Engineer: This site mixes exposed aromatic rings with charges of both signs, so a binder has to cover greasy surface while satisfying the polar groups beside it. The target is a glycosyltransferase from Anabaena sp. FACHB-1237, possibly a single domain of it, and the binder is an antibody Fv.

Target sequence: MQFRVFADDSWWNYSPNQIINKYHLPSRYLLVSNTLAPTKNHFVVLEALKILKERNQSMLVVFTGDIHDYRNPGYYNKFLSCIHEFGLHDYVRILGMIPKGDQFQLLRGSVGLLQPSFFEGWHTGVEEARMLGKTIILSDIQVHQEQDPPNSLFFDPHIAETLAEQILTVFEADLGEHNLEKETIARQSYLHLQLGYARRFLQLADL

Starting design: VH: EVKLLESGGGLVKPGGSLKLSCTASGIKLRFQGTSWVRQIPEKRLEWVASINIADDAYYPDSVAGRFTISRDNVRNILYLQMSSLRSEDTALYYCARGEAYDYWGQGTLVTVSS VL: DIVMTQAAFSNPVTLGTSASISCRSTKSLLDSDGETRLYWYLQKPGQSPQLLIYQASNRYSGVPNRFSSSGSGTDFTLRISRVEAEDVGVYYCAQNLETHSTFGGGTKLEIK

Predicted complex (target, then binder):
């Protein structure tokens, strides 16, 4: 597993607030960072937000990533129509493709990462969130169970109510502060885990 | 629990028509792509129709112009309208979810015979 | 159309040993987004197909870890370690690279 972001420590000298302000975002939001495509299950997020809206709960989900899926033209327009139908204009921001550095800072400044996919390979965004000590809401699929980052919360990707409960849990627990100490501890824990994998690999190779 | 249940199969003469249904529970068809796939027993599976979330429909040449896939998002039912049926359309017809076909129904048998 | 080719029968295996099932496509299944659009299904006797492997190498939720898949481009192999009686059935590979998905002819797993 390779993460170029942690090869250069200069990224954590930046303040996420500058990038949050660049995109005119409030201080608290969940981040979804995927191409807008059917396999990524964006609609379960809208269903969960509709449930939370009906409970008079306010929260924001920020979507980043390519809004065009060549395999499914028209998917983006259906997504927008659903936001309108559910009355979720105040619950959703769609930023499209943004620079990788901005994306990383929005992740650092977020309440957490939300990965709702039906299908994924090993997801680099989940590993980035792990390295940053972020809370991660993950669909309960095999690859996510195998990654199993600390501070993860799982939901059934077919049942929006299970996602709504995890979103509410994350927002109720969040203190609204970016925490550099958490990032430092998470980075050190991640480096220790990589050394543990290397030691086990060398032991197996001696056999 | 996700379930897909096909119905509407039966015996029909060549040149005839038949409309298949797939009733879904545990998922909402309005938020998924779905497909019809057919199988002659102990033979190859063949994709025959797909509809995506935006209601775009796709067909192979073998059925294009004869089959129409549609969806009722309120009743949560997928349809396959078949016309100008031929003996080679005899098969067990499944509905299946998404591009990965991760959920399948039990199938409904269509027999085209004189 | 992309043709998917499988042998009709596997080499017979003893319960508890491993099996391999091969699949070949006439065109590379690597998509422009870096995903390989290959899928494996099992059809047990009297049942509908069930998904085992998606996008070439990923086990679907609930599939035992004794199932694995390898390969790239046009050549793919499904491996079953420690074959169990419940693994009996026909294994299909399929591609979904273009809007027109196609299936292999199926490989029947035989147990001695």
């Amino acid at each position: 597993m390779q993460f170029r972001v942690f090869a250069d420590d200069s990224w954590w000298n930046y303040s996420p607030n500058q990038i949050i302000n660049k995109y005119h975002l409030p201080s608290r939001y969940l981040l979804v960072s995927n191409t807008l495509a059917p396999t990524k299950n964006h609609f379960v997020v809208l269903e969960a937000l509709k449930i939370l809206k009906e409970r008079n709960q306010s929260m924001l989900v920020v979507f980043t990533g390519d809004i065009h899926d060549y395999r499914n033209p028209g998917y983006y327009n259906k997504f927008l129509s659903c936001i309108h139908e559910f009355g979720l204009h105040d619950y959703v921001r769609i930023l499209g493709m943004i620079p990788k550095g901005d994306q990383f800072q929005l992740l650092r400044g977020s309440v957490g990462l939300l990965q709702p996919s039906f299908f994924e390979g090993w997801h680099t965004g989940v590993e980035e969130a792990r390295m940053l000590g972020k809370t991660i809401i993950l669909s309960d699929i095999q690859v996510h169970q195998e990654q199993d980052p600390p501070n993860s919360l799982f939901f059934d990707p077919h049942i929006a109510e299970t996602l709504a409960e995890q979103i509410l849990t994350v927002f109720e627990a969040d203190l609204g502060e970016h925490n550099l100490e958490k990032e430092t501890i998470a980075r050190q824990s991640y480096l220790h885990l990589q050394l543990g994998y290397a030691r086990r690999f060398l032991q197996l190779a001696d056999l | 629990e996700v379930k897909l249940l096909e119905s509407g199969g039966g015996l029909v003469k060549p040149g005839g028509s038949l409309k298949l249904s797939c009733t879904a529970s545990g998922i909402k068809l309005r938020f998924q792509g779905t497909s019809w796939v057919r199988q002659i027993p102990e033979k190859r599976l063949e994709w025959v129709a797909s509809i995506n979330i935006a209601d775009d429909a796709y067909y192979p040449d073998s059925v294009a112009g004869r089959f129409t896939i549609s969806r009722d998002n309120v009743r949560n039912i997928l349809y396959l309208q078949m016309s100008s049926l031929r003996s080679e359309d005899t098969a067990l017809y499944y509905c299946a979810r998404g591009e990965a076909y991760d959920y399948w129904g039990q199938g409904t048998l269509v027999t085209v015979s004189s | 159309d992309i043709v998917m080719t499988q042998a009709a029968f596997s080499n017979p295996v003893t319960l508890g040993t491993s099996a391999s099932i091969s699949c070949r496509s006439t065109k590379s299944l690597l998509d422009s987004d870096g995903e390989t659009r290959l899928y494996w299904y099992l059809q047990k006797p009297g049942q509908s197909p069930q998904l085992l492997i998606y996008q070439a190498s990923n086990r679907y939720s609930g599939v035992p870890n004794r199932f694995s898949s390898s390969g790239s481009g046009t050549d793919f192999t499904l491996r079953i370690s420690r074959v169990e009686a419940e693994d009996v059935g026909v294994y299909y590979c399929a591609q979904n690279l273009e809007t027109h998905s196609t299936f292999g002819g199926g490989t029947k797993l035989e147990i001695k």

Analyst: Every structure and every verdict on binding here comes from computation, not experiment. Numbering runs sequentially along each chain, without an antibody scheme. Binder residues are marked VH or VL, and unmarked residues belong to the target.

Engineer: The starting design is the current lead. How does it fare with VH p.Glu99Asp in CDR-H3 and VL p.Arg37Glu in CDR-L1?

Analyst: The pair comes out behind in the prediction. VL Arg37 lies against the target's Arg71, positive beside positive, and glutamate turns that into a salt bridge. But the shorter VH Asp99 loses its own bridge to Arg71 and only grazes Asn72. The bridge effectively changes chains, and neither edit is kept.

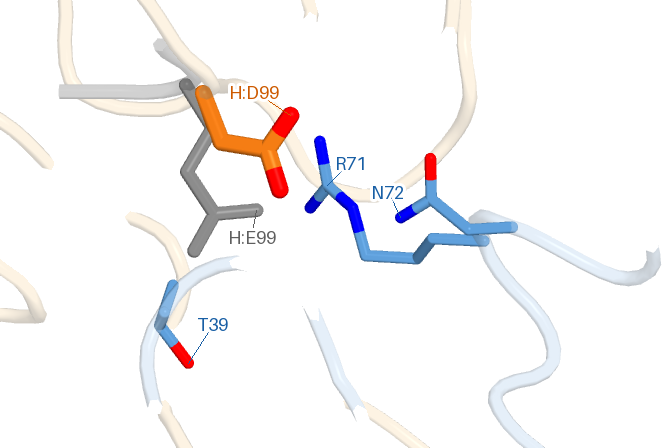
VH p.Glu99Asp is shown with the old side chain in gray, the new one in orange, and target Thr39, Arg71 and Asn72 in blue. In every panel, a dashed line is a polar contact in that particular model; a bond that most other predictions lack is treated as absent in the text.

Engineer: What about VH p.Gln32Val in CDR-H1?

Analyst: It falls behind the current lead and is dropped. The glutamine brushes Phe118, whereas valine has no lasting contact, and VH Tyr103 stops resting against His158. A branched, nonpolar residue may subtly shift the loop and its neighbours.

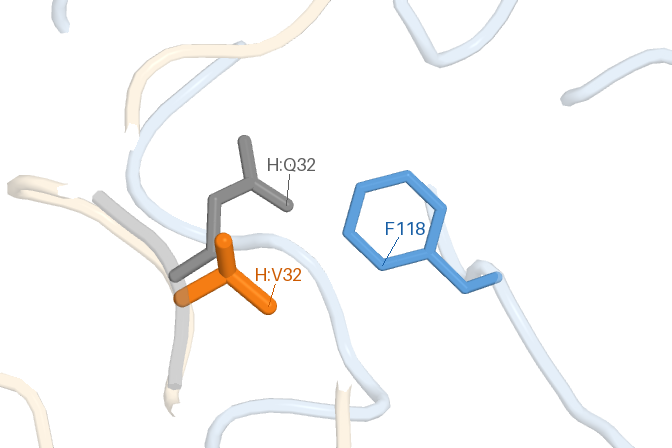
VH p.Gln32Val is shown beside target Phe118.

Engineer: And VL p.Asp31Ala in CDR-L1 with VL p.Tyr54Arg in the framework?

Analyst: That step lands far behind, with no reliable placement on the target. In the current lead, VL Asp31 hydrogen-bonds to Tyr70 and pairs with Arg71, while VL Tyr54 lies against Phe119 and hydrogen-bonds to the Glu120 backbone. Removing either the acid or the ring could be responsible, and both stay in the design.

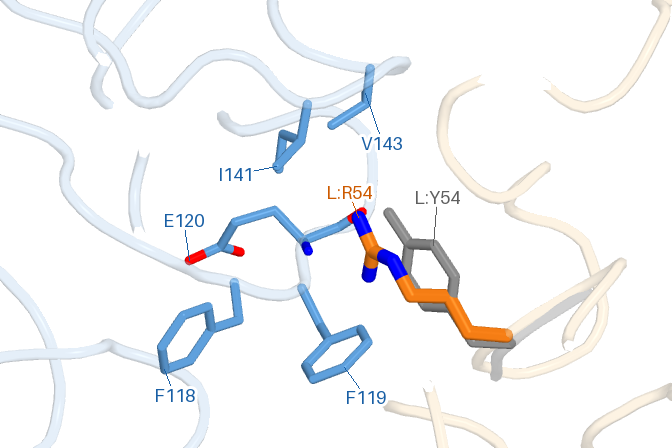
VL p.Tyr54Arg is laid onto the earlier design's pose, near target Phe118, Phe119, Glu120, Ile141 and Val143.

Engineer: What happens with VH p.Phe31Ile in CDR-H1 and VH p.Asp102Ser in CDR-H3?

Analyst: The prediction puts them far behind and cannot settle on a binding position. VH Phe31 normally nestles against Phe43, Glu47 and Cys82 on the target's helices, and VH Asp102 meets Phe119. Both replacements are smaller and may leave gaps, but their effects cannot be separated.

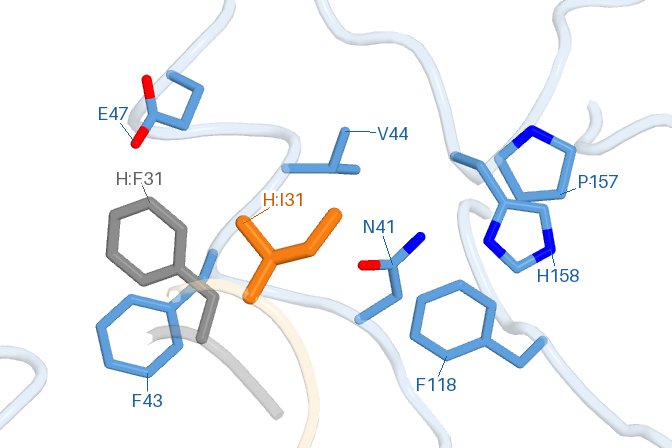
VH p.Phe31Ile is shown among target residues including Phe43, Val44, Glu47 and Phe118.

Engineer: Suppose VH p.Ala54Asn in CDR-H2 comes with VH p.Asp102Val.

Analyst: This also comes out far behind, without a trustworthy pose, so the current lead is unchanged. VH Ala54 sits against Gly74, where asparagine may lack room. Valine removes the charge from VH Asp102, beside Phe119, and might disturb CDR-H3. Either explanation is only an inference.

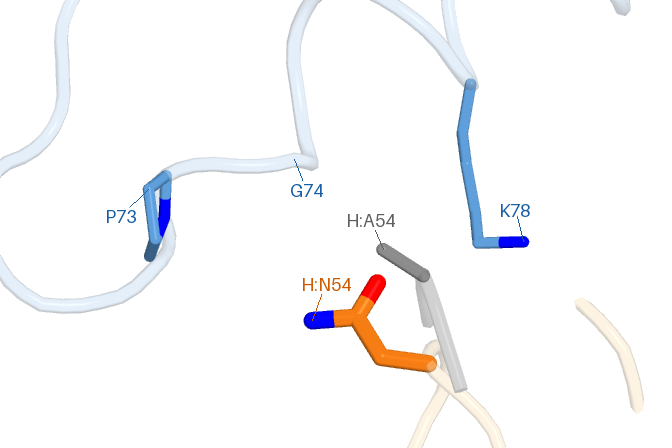
VH p.Ala54Asn is shown with target Pro73, Gly74 and Lys78.

Engineer: How does VL p.Glu98Gly in CDR-L3 do?

Analyst: It comes out about level and is not carried forward. Glutamate and glycine both merely skim Arg71. An acid that is near an arginine without pairing with it appears to contribute little.

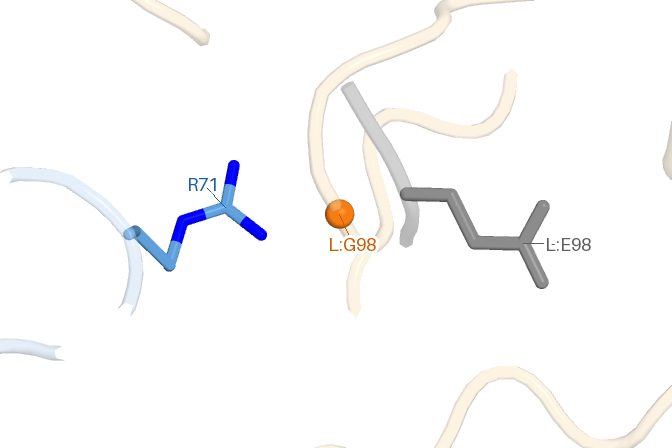
VL p.Glu98Gly is shown near target Arg71.

Engineer: What does the framework edit VL p.Tyr54Lys do alone?

Analyst: It drops the design far behind, and the modelled complex becomes unreliable. Tyrosine offers Phe119 a broad ring and the Glu120 backbone a hydrogen bond. A flexible cation apparently cannot stand in for it, which also fits the step with arginine here. The tyrosine stays.

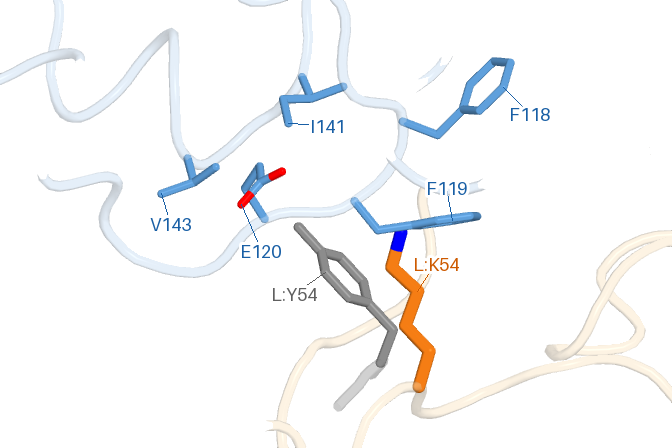
VL p.Tyr54Lys is shown with target Phe118, Phe119, Glu120, Ile141 and Val143.

Engineer: And VL p.Asn96Asp in CDR-L3?

Analyst: That comes out ahead in the prediction and becomes the current lead. The residue keeps its backbone hydrogen bond to Arg71 and adds a salt bridge to it. Aspartate is nearly the same shape as asparagine, so it probably supplies a complementary charge without disturbing the fit.

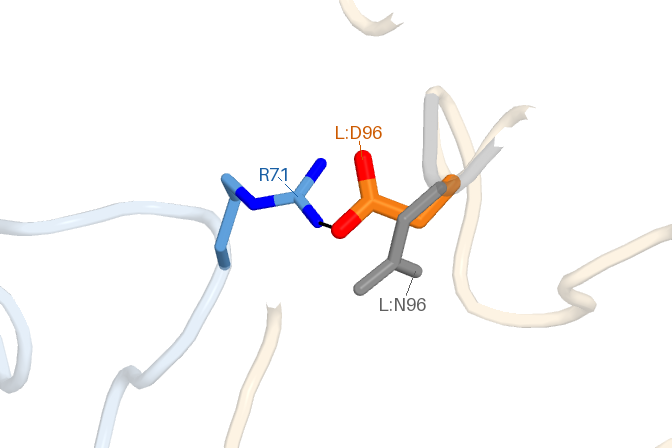
VL p.Asn96Asp is shown beside target Arg71.

Engineer: On that background, what about VL p.Arg37Gln with VL p.Tyr60Met in CDR-L2?

Analyst: Together they come out behind and are set aside. Glutamine removes the like charge beside Arg71 but hardly reaches that residue, while methionine still meets Phe119 as tyrosine does. VL Leu97 gains a backbone hydrogen bond to Tyr70, and VL Asp31 loses its bridge to Arg71. Reduced packing may outweigh the relief from repulsion, though either edit could bear the cost.

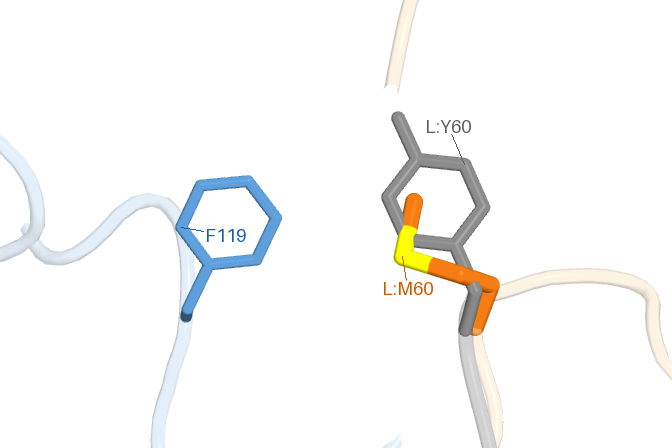
VL p.Tyr60Met is shown beside target Phe119.

Engineer: How about VH p.Asn52Gln in CDR-H2 with VL p.Arg37Tyr?

Analyst: This step moves ahead, and both edits join the current lead. Where VH Asn52 only brushes Asn72, the longer glutamine lies against it and hydrogen-bonds to both Asn72 and the Arg71 backbone. VL Tyr37 keeps the packing against Arg71 without the positive charge, although VL Asp31 loses its bridge to that arginine. Both edits plausibly help, but neither is isolated.

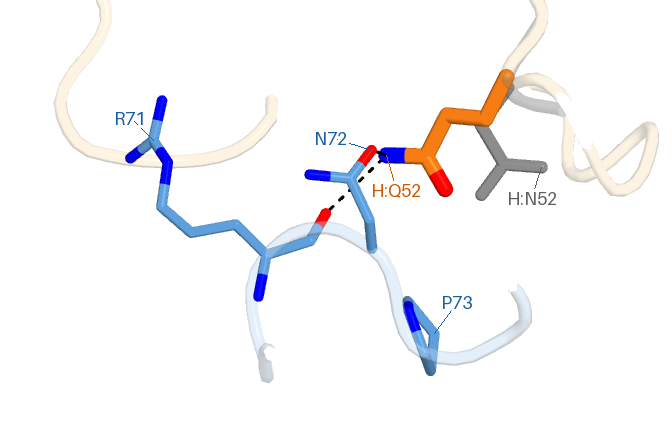
VH p.Asn52Gln is shown with target Arg71, Asn72 and Pro73.

Engineer: What comes of reversing a charge in CDR-H1 with VH p.Arg30Glu?

Analyst: The prediction is roughly a tie, so arginine stays. VH Arg30 forms a salt bridge with Glu85. Glutamate instead leans on Lys78 and pairs with it, but sits close to the negative Glu85. With both charges on this stretch of the target, the exchange seems to even out.

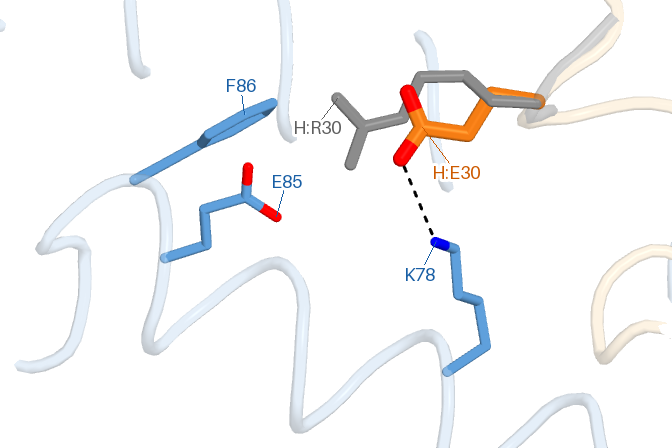
VH p.Arg30Glu is shown with target Lys78, Glu85 and Phe86.

Engineer: And VH p.Gln32Asn with VL p.Ser32Gln in CDR-L1?

Analyst: They come out ahead and are both carried into the current lead. VL Gln32 settles against Tyr70, which serine scarcely reaches. VH Asn32 grazes Phe118 much as glutamine does, and VH Ile53 loses contact with Lys78. Better coverage of Tyr70 is the visible candidate for the gain, but the VH edit may contribute too.

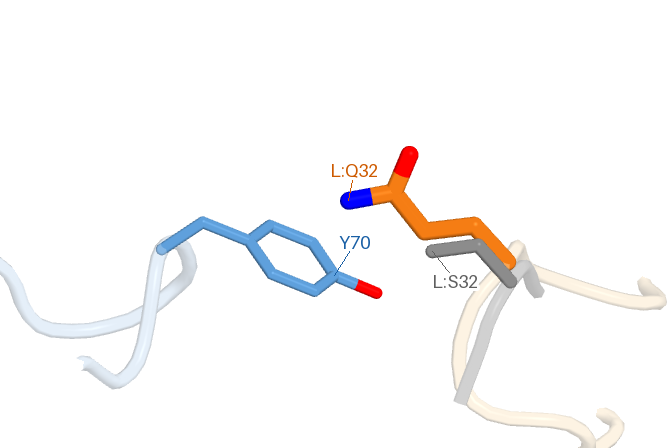
VL p.Ser32Gln is shown beside target Tyr70.

Engineer: What about VH p.Phe31Arg with VH p.Tyr58Trp in CDR-H2?

Analyst: The pair trails far behind and is discarded. VH Arg31 still touches Phe43 and forms a salt bridge with Glu47, but gives up Cys82. VH Trp58 loses the tyrosine's faint contact with Pro73. A new charge pair may be poor compensation for the phenyl ring, although tryptophan could share the blame.

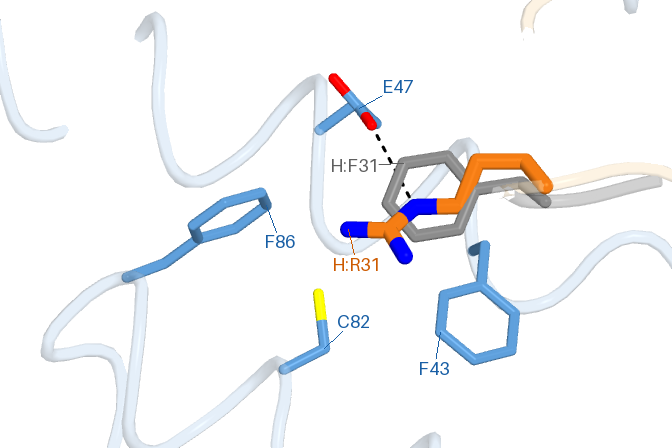
VH p.Phe31Arg is shown with target Phe43, Glu47, Cys82 and Phe86.

Engineer: How do VH p.Asp102Pro and VL p.Asp96Ala compare?

Analyst: They come out far behind the current lead, which stands. VL Ala96 loses both the salt bridge and the backbone hydrogen bond to Arg71. VH Pro102 still meets Phe119, though proline could constrain the loop. VL Asp31 regains its bridge to Arg71 and VH Ile53 its contact with Lys78, without making up the difference. The loss at VL 96 is a likely contributor, given the earlier gain from aspartate alone.

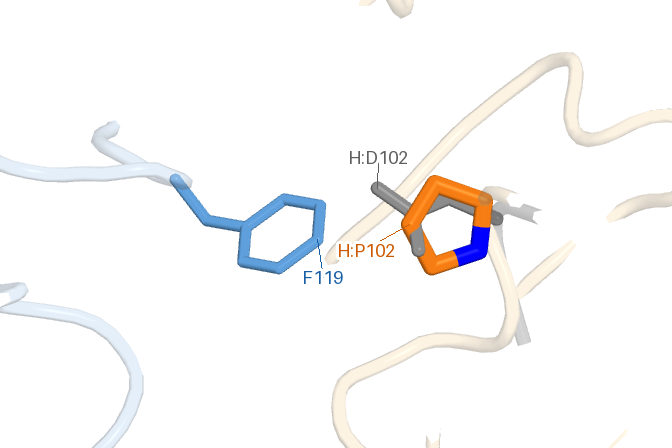
VH p.Asp102Pro is shown beside target Phe119.

Engineer: And VH p.Phe31Met with VL p.Tyr60Phe?

Analyst: The prediction leaves that step far behind. Methionine keeps Phe43 and Glu47 but trades Cys82 for Phe86. VL Phe60 only skims Phe119 and Gln142, whereas tyrosine rests against Phe119.

Elsewhere, VH Arg30 gains a bridge to Glu47, VH Glu99 a bridge to Arg71, and VH Arg97 a hydrogen bond to His158. Meanwhile VH Ile53 and VH Glu99 come away from Pro38, and VL Asp31 loses its packing with Tyr70. Looser packing may outweigh the polar gains, but the contacts do not clearly explain so large a drop.

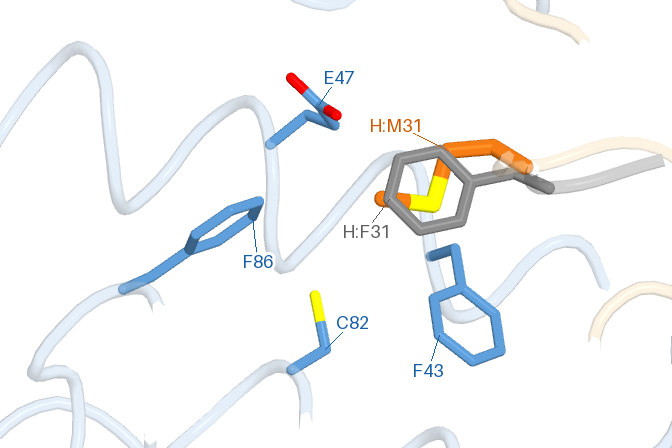
VH p.Phe31Met is shown with target Phe43, Glu47, Cys82 and Phe86.

Engineer: Which design is best overall?

Analyst: It is the one carrying VH p.Gln32Asn, VH p.Asn52Gln, VL p.Ser32Gln, VL p.Arg37Tyr and VL p.Asn96Asp. It comes out far ahead of the start in the prediction, with a confidently modelled interface.

Its sequence is: VH: EVKLLESGGGLVKPGGSLKLSCTASGIKLRFNGTSWVRQIPEKRLEWVASIQIADDAYYPDSVAGRFTISRDNVRNILYLQMSSLRSEDTALYYCARGEAYDYWGQGTLVTVSS VL: DIVMTQAAFSNPVTLGTSASISCRSTKSLLDQDGETYLYWYLQKPGQSPQLLIYQASNRYSGVPNRFSSSGSGTDFTLRISRVEAEDVGVYYCAQDLETHSTFGGGTKLEIK

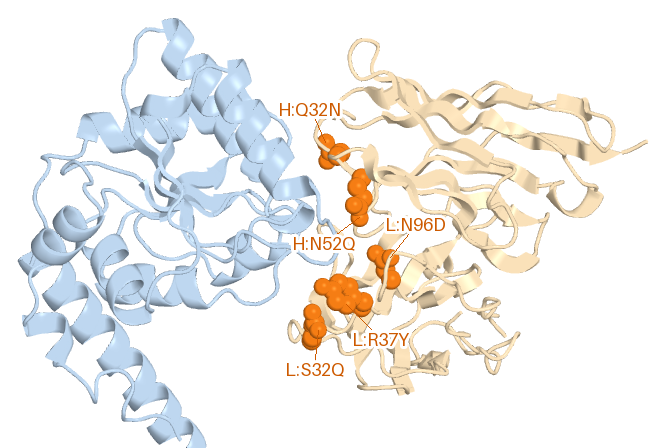
The whole final complex is shown with the target in pale blue, the binder in pale orange, and side chains that differ from the start as orange spheres.

Engineer: So what does this target want from a binder?

Analyst: Around the loop from Tyr70 to Asn72, the predictions favor an acid at VL 96 paired with Arg71, the only gain traced to a single edit. From paired edits, they also favor tyrosine at VL 37 against Arg71, and glutamines at VH 52 and VL 32, long enough to reach Asn72 and Tyr70 respectively.

Around Phe119 they favor keeping VL Tyr54, along with VL Tyr60 and VH Asp102, and against Phe43, Glu47 and Cys82 they favor the ring of VH Phe31. Of these, only VL Tyr54 is supported by an edit made alone. VH 32 seems to prefer a polar amide to valine, while VH 30 tolerates a charge reversal and VL 98 a glycine.

The predictions argue against a flexible cation at VL 54, and they suggest caution about giving up an established contact to gain a salt bridge. Added charge fares best here when it preserves the fit already in place.